# Reshaping a minibinder against a cro/C1-type helix-turn-helix protein

The target was an HTH cro/C1-type domain-containing protein, or possibly one domain of it. Its binding site spanned helices and loops, combining several arginines, an aspartate and a small hydrophobic patch.

Target sequence: MNHTELKALRRFFFLDIVDAANLIAGVSARTWQRYEKGTVTIHKDVVEKINKLKQERKEILKKLSAGEVVNINVTAERNEQELTKILISSVSAELIAKS

Starting minibinder, 94 residues: MSLREKIEKEIEKAIEELEKEGLNPEDGDYVYIDSEMPPPFAIEIFIMSDKEILKKAKKKIKEVVKKYPNAELYVRPINYPEGPALNIHVRLLQ

Predicted starting complex, target first:
């Protein structure tokens, strides 16, 4: 994953740099921007988290396309709950654009 | 020139004025602008500086956005360990 792909995926997930920095990496937006500029190598844990979010988004898309409800897992960590809410918004926008 | 481009240019001018008033991105402060944000956003502005500069930034950017009845401003103050910041969104309405 390169810095251009990271920026594109962040935008695709409907994350601003503050939310991406906090919810994915636990850093300030200033620190996150170094990943997106390509001046610092993207940490392996960040890449793994992005790949997990891609898979979660695919599952949300599948469920919402089938007319199913996506429930927030209340036992998940708060950051994960917030990410799921944001991904639902991103998927909902995609489905509206396709209709 | 699109509405987004007009607002972005005025925000860039506001940032240049703040630099004359003490915003120093070359030394300690930080500014990030993304004018290609996906809906519901359009423009994201992130500023890290002292609280007095952040107050001026909020005021200047608010005055820019007020000129456009189909634009809305959302401001989120943030306290990082390395200092205070503002994350500002401009949303374009239909």
């Amino acid at each position: 994953m390169n810095h251009t792909e990271l920026k594109a995926l962040r935008r695709f997930f409907f994350l601003d740099i503050v939310d991406a920095a906090n919810l994915i990496a636990g850093v300030s937006a200033r620190t996150w921007q170094r990943y997106e500029k390509g001046t610092v190598t993207i940490h392996k844990d960040v890449v793994e988290k992005i790949n997990k979010l891609k898979q979660e988004r695919k599952e949300i898309l599948k469920k919402l396309s089938a007319g199913e409800v996506v429930n927030i897992n209340v036992t998940a960590e708060r950051n994960e709950q917030e990410l799921t809410k944001i991904l639902i918004s991103s998927v909902s926008a995609e489905l509206i654009a396709k209709s | 020139m699109s509405l987004r481009e007009k607002i972005e240019k005025e925000i860039e001018k506001a940032i240049e004025e703040l630099e004359k008033e003490g915003l120093n991105p070359e030394d300690g402060d930080y500014v990030y602008i993304d004018s290609e944000m996906p809906p519901p956003f359009a423009i994201e502005i992130f500023i890290m500086s002292d609280k007095e500069i952040l107050k001026k930034a909020k005021k200047k950017i608010k005055e820019v956005v007020k000129k456009y009845p189909n634009a809305e401003l959302y401001v989120r103050p943030i306290n990082y360990p390395e200092g205070p910041a503002l994350n500002i969104h401009v949303r374009l309405l239909q």

The binder faced this site with four strands and their loops. Each candidate carried one or more replacements made on the incumbent, the best design so far, and was compared with it. Every structure and outcome here reflects a computed view of the interface, not a laboratory measurement.

## The central strands and their flanking loops

The first candidate combined E36G and P39F in a binder loop, where Glu36 grazed the target's Arg11 and Pro39 its Phe14. Computed binding was essentially unaltered, and the incumbent stayed. Gly36 and Phe39 touched the same partners just as lightly, suggesting that neither position contributed much.

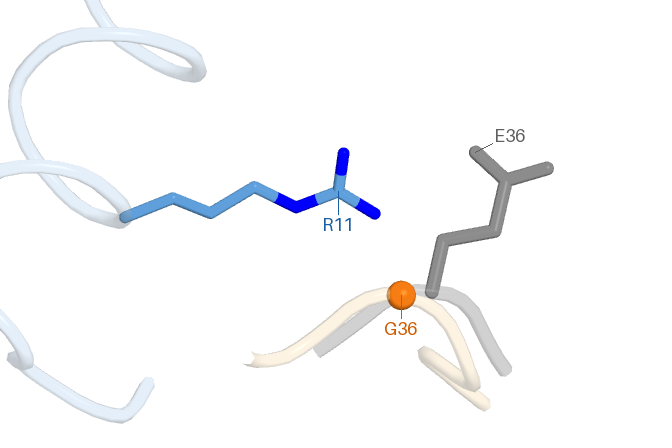
E36G beside target Arg11, with the old side chain in gray, the new one in orange and the target in blue. Dashes in these pictures mark polar contacts in a single prediction; some don't hold up in repeat predictions, and the text doesn't count them.

Next, P39F was paired with E44G. Binder Glu44, on the second strand, lay against the like-charged target Asp16 and hydrogen-bonded to the backbone of target Ile17. With this pair, predicted affinity fell. No reliable pose emerged. Since P39F had been tolerated in other company, suspicion fell on glycine, which offers no side-chain hydrogen bond and tends to destabilize strands.

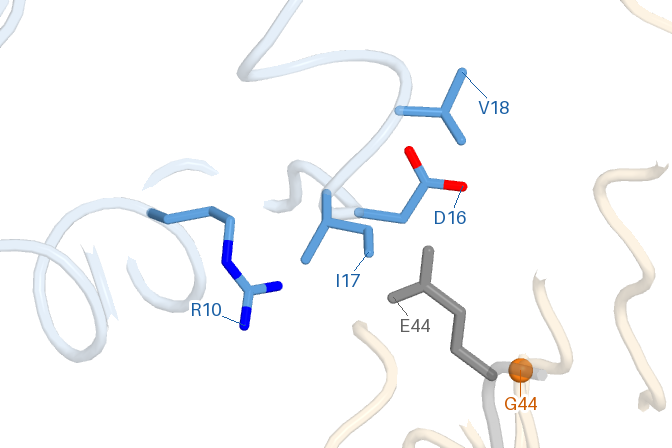
E44G with target Arg10, Asp16, Ile17 and Val18.

F46L and E82K changed binder Phe46, which rested on the target's Ile17, Val18 and Ala29, and binder Glu82, which hydrogen-bonded to target Ser28. In the prediction, this variant seemed to bind far less strongly than the incumbent. Its placement was uncertain, though a lysine near an arginine-rich surface was a plausible liability.

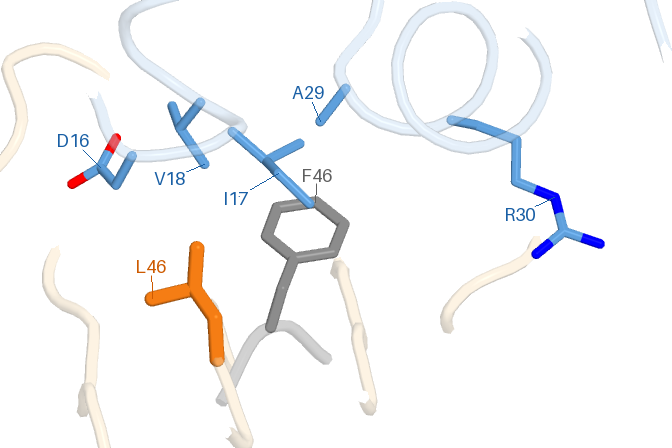
F46L with target Asp16, Ile17, Val18, Ala29 and Arg30.

F46N revisited that phenylalanine alongside I78Y, at a binder isoleucine that touched target Val18. Judged against the incumbent, the pair conferred greatly diminished predicted binding. The complex could not be modelled with confidence. Either a polar amide on the hydrophobic patch or crowding by the tyrosine might have been responsible.

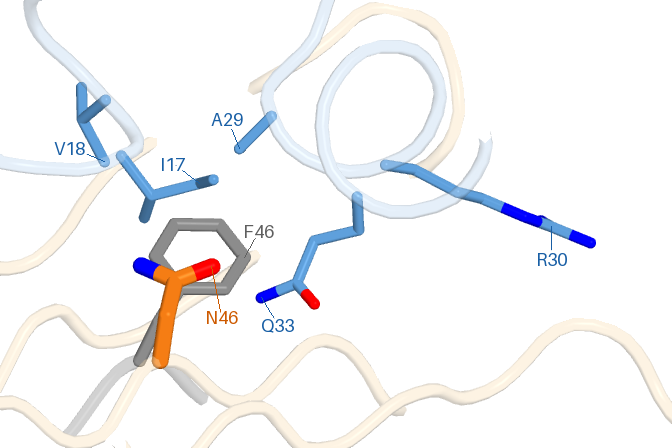
F46N with target Ile17, Val18, Ala29, Arg30 and Gln33.

Y32Q, E44R and E82S came together. Binder Tyr32 hydrogen-bonded to the target's Arg10 and leaned on its Ile17 and Gln33, while the two glutamates met target Asp16, Ile17 and Ser28. The binder bearing all three was predicted to engage the target far less tightly. It found no dependable pose, perhaps because it had lost an aromatic ring and become more positive opposite a positive site.

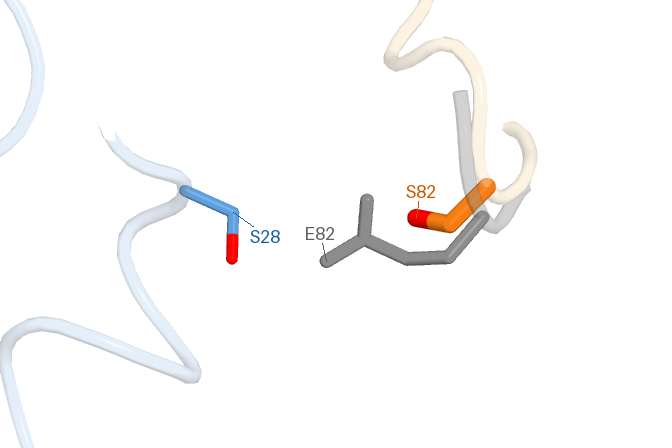
E82S near target Ser28, with the variant laid onto the incumbent's pose.

E44Q alone exchanged the binder's acid beside target Asp16 for an amide of similar size. This variant's predicted binding was stronger, and it became the incumbent. Gln44 hydrogen-bonded to Asp16, so a repulsion had probably become an attraction. That apparently outweighed losses elsewhere, including the hydrogen bond from binder Tyr32 to target Arg10 and the salt bridge from binder Arg76 to target Asp16.

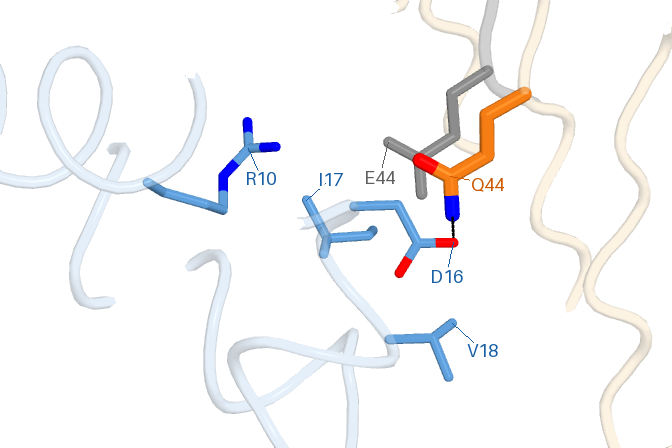
E44Q with target Arg10, Asp16, Ile17 and Val18.

## Around the target's Arg10, Arg11 and Phe14

Y32L and P38M replaced binder Tyr32, still against target Ile17 and Gln33, and binder Pro38, which sat on target Phe14. Computed binding was much weaker, with no trustworthy pose to inspect. Leucine may have been a poor substitute for a flat ring, or the loop may have needed proline's rigidity.

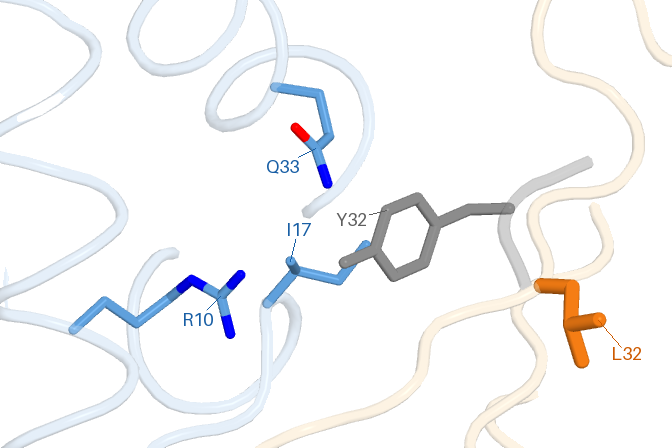
Y32L with target Arg10, Ile17 and Gln33, overlaid on the incumbent's pose.

E36Q neutralized binder Glu36, which in this incumbent made both a salt bridge and a backbone hydrogen bond to target Arg11. With E36Q, predicted affinity stayed about where it was, and the candidate was set aside. The backbone bond survived while the salt bridge vanished, implying that this particular charge pair was worth little.

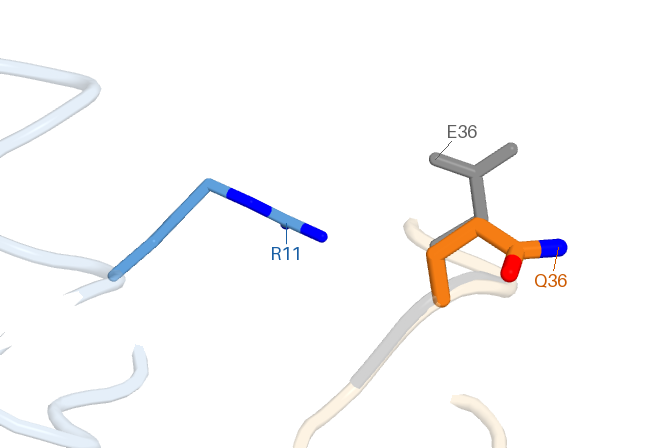
E36Q beside target Arg11.

E36Q returned with D34E and F46V. Binder Asp34 formed a salt bridge with target Arg11, and binder Phe46 still covered the hydrophobic patch. As modelled, the variant seemed to bind more strongly than the incumbent, and all three replacements were carried forward.

Glu34 now bridged to both target Arg10 and Arg11, Gln36 kept the backbone bond, and Val46 only brushed the patch. Binder Gln44 also gained a hydrogen bond to the backbone of target Ile17. Glutamate's longer reach was an attractive explanation, as was valine's preference for strands, but neither was tested alone.

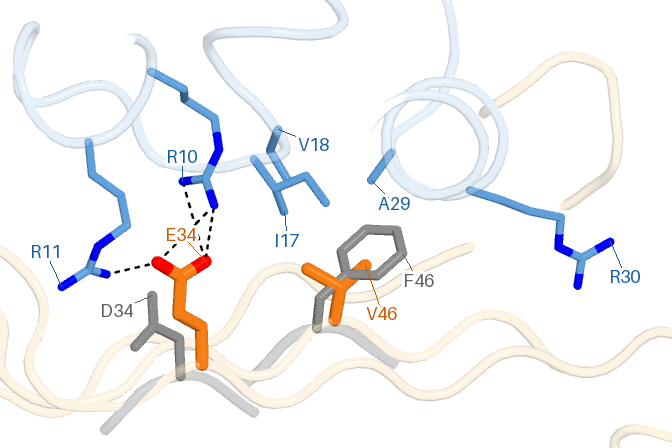
F46V and D34E with target Arg10, Arg11, Ile17, Val18, Ala29 and Arg30.

S35N altered binder Ser35, a first-strand residue in faint contact with target Arg11. Judged against the incumbent, it conferred diminished binding in the prediction. Asn35 held no steady contact with the target. So small a loss hardly explained the result, although the local backbone may have preferred serine.

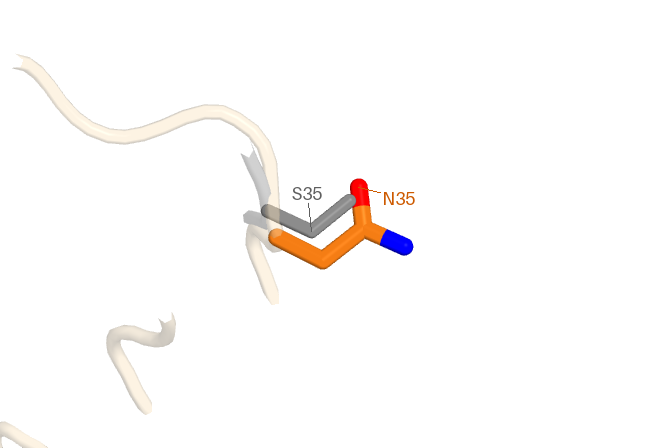
S35N, with no target residue close enough to be drawn.

## Along the first strand and toward the target's Arg30 and Gln33

Y32F and M48N removed the hydroxyl from binder Tyr32, next to target Ile17 and Gln33, and replaced binder Met48, which had lain against target Arg30 since E44Q. The binder bearing both was expected to engage the target far less tightly. No clear pose was obtained. A short, polar asparagine may have failed to cover the arginine's hydrocarbon stem as methionine could.

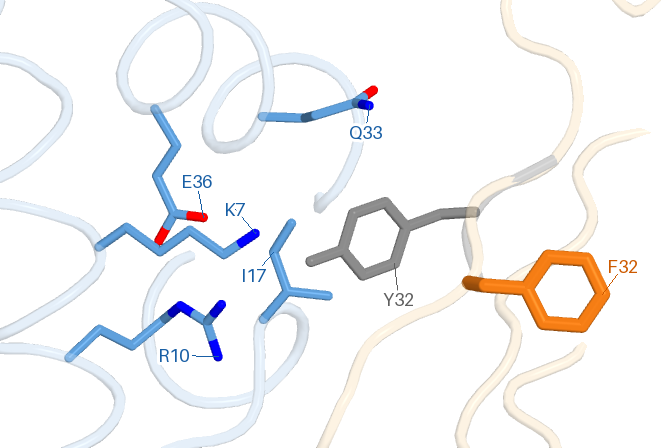
Y32F overlaid on the incumbent's pose, with the target's Lys7, Arg10, Ile17, Gln33 and Glu36.

Another candidate carried Y30E, M37Y and E82K. Binder Tyr30 lay across the target's Ala29, Arg30 and Gln33, hydrogen-bonding to the last, while binder Met37 touched target Asp16 and binder Glu82 bonded to target Ser28. This variant's predicted binding was far weaker than the incumbent's, and its placement was unresolved. E82K had now appeared in two large setbacks, though never alone, and lost packing at position 30 was an equally plausible cause.

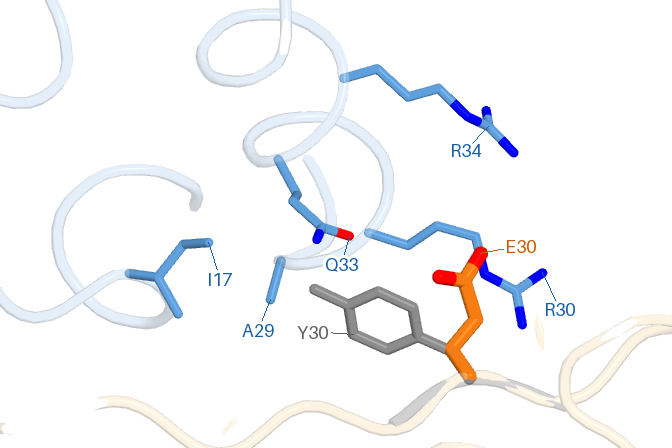
Y30E overlaid on the incumbent's pose, with target Ile17, Ala29, Arg30, Gln33 and Arg34.

Y32F was then combined with I45V, at a second-strand binder isoleucine with no lasting target contact. Computed binding was tighter, and this candidate became the incumbent. Phe32 kept the tyrosine's contacts with target Ile17 and Gln33, and Val45 stayed out of the interface, so the contacts did not explain the gain. Shedding a hydroxyl that no longer bonded to the target may have helped, as may a change within the binder's fold. The result also made M48N the likelier cause of the earlier setback with Y32F.

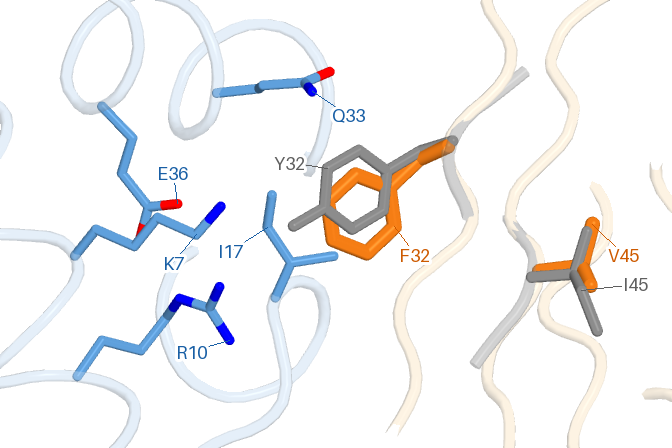
Y32F and I45V with the target's Lys7, Arg10, Ile17, Gln33 and Glu36.

V31L and E34M changed binder Val31, which had no steady target partner, and binder Glu34, which paired with target Arg10 and Arg11. With these replacements, predicted affinity fell sharply, and no credible pose remained. Methionine cannot form salt bridges, which offered the simplest explanation, although the larger leucine might also have disturbed the fold.

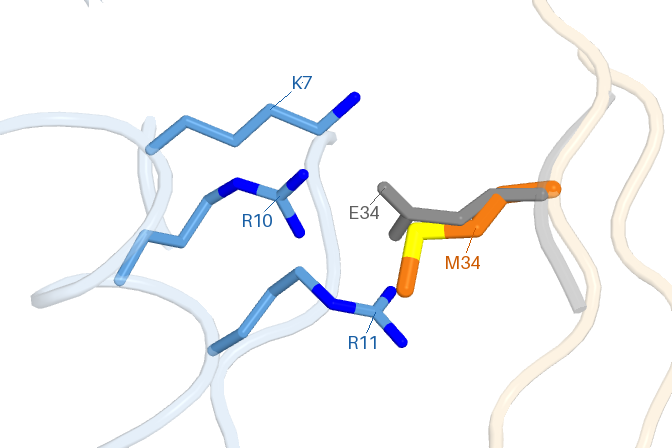
E34M overlaid on the incumbent's pose, with target Lys7, Arg10 and Arg11.

S35D put an acid in place of binder Ser35, at the fringe of target Arg11. In the prediction, this variant seemed to bind far less strongly than the incumbent. Asp35 found no stable partner despite the nearby positive charge. Binder Glu34 gained a salt bridge to target Lys7, but binder Tyr30 lost its hold on target Ala29 and Gln33. Together with S35N, this suggested that serine helped position the first strand, since both aspartate and asparagine tend to fit strands poorly.

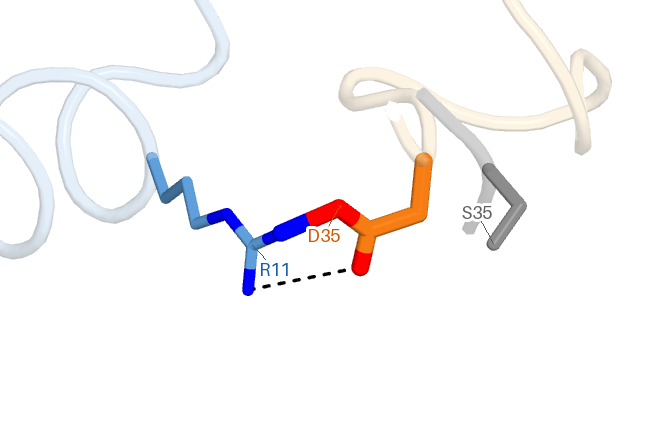
S35D beside target Arg11.

Y30A, F32V and M37N shortened three binder side chains: Tyr30 on target Ala29, Arg30 and Gln33, Phe32 on target Ile17 and Gln33, and Met37 on target Asp16. Judged against the incumbent, they conferred greatly diminished predicted binding. Ala30 retained only target Arg30, Val32 only target Gln33, and Asn37 scarcely reached target Asp16. The combined loss of packing was the likely cause.

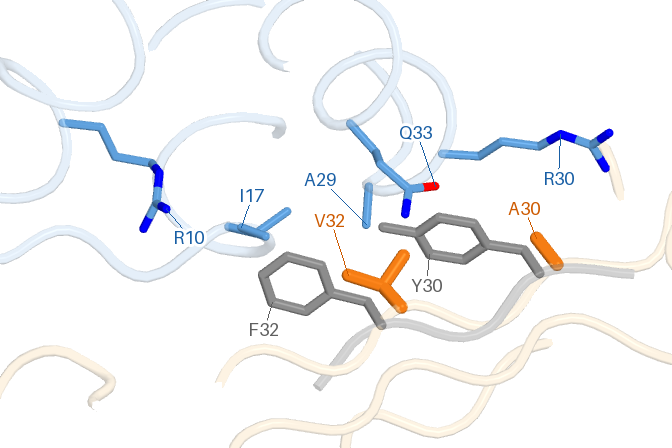
Y30A and F32V with target Arg10, Ile17, Ala29, Arg30 and Gln33.

Y30M and E82D replaced that same binder tyrosine and shortened the loop glutamate bonded to target Ser28. The binder bearing them was predicted to engage the target more tightly, and both were kept.

Met30 covered target Ala29, Arg30 and Gln33 without the tyrosine's hydrogen bond, while the backbone of binder Val31 gained one to Gln33. Asp82 still bonded to target Ser28 and added a salt bridge and a backbone hydrogen bond to target Arg30. Some contacts lapsed, including that of binder Met37 with target Asp16. Preserved packing and a better-placed negative charge probably accounted for the gain, though their shares could not be separated.

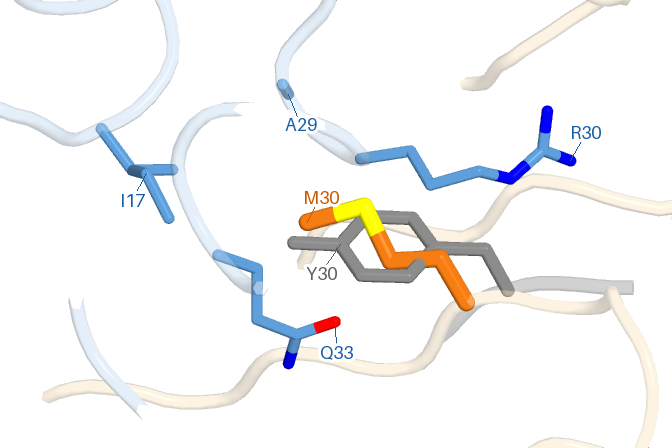
Y30M with target Ile17, Ala29, Arg30 and Gln33.

## The interface as a whole

That last candidate was the best overall, carrying Y30M, Y32F, D34E, E36Q, E44Q, I45V, F46V and E82D. Its interface was modelled confidently, and its predicted binding was far stronger than the starting design's.

Final sequence: MSLREKIEKEIEKAIEELEKEGLNPEDGDMVFIESQMPPPFAIQVVIMSDKEILKKAKKKIKEVVKKYPNAELYVRPINYPDGPALNIHVRLLQ

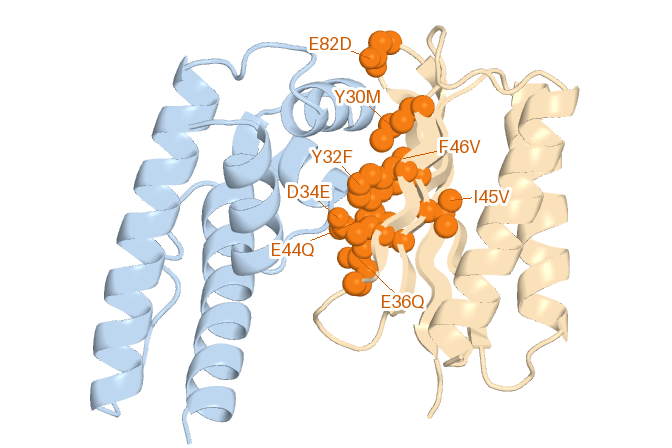
The final complex, with the target in pale blue, the binder in pale orange and side chains that differ from the start as orange spheres.

The predictions favored charge matched locally to the target. That meant acids at binder position 34, facing target Arg10 and Arg11, and at 82, facing target Ser28 and Arg30, but a neutral amide at 44 beside target Asp16. Of the retained replacements, only E44Q showed a benefit by itself.

They also favored substantial nonpolar side chains in the binder: methionine at 30 across target Ala29, Arg30 and Gln33, an aromatic ring at 32 on target Ile17, and methionine at 48 along target Arg30. Valine sufficed at 46. Binder Pro38 remained on target Phe14, Ile78 and Asn87 on target Val18, Tyr80 on target Ser28 and Ala29, and His89 bonded to target Asp16.

The clearest changes to avoid were asparagine or aspartate in place of binder Ser35. With less certainty, because the replacements came in groups, the predictions also disfavored glycine or arginine at 44, lysine at 82, loss of the acid at 34, and small or polar substitutes for the packing residues at 30, 32 and 48.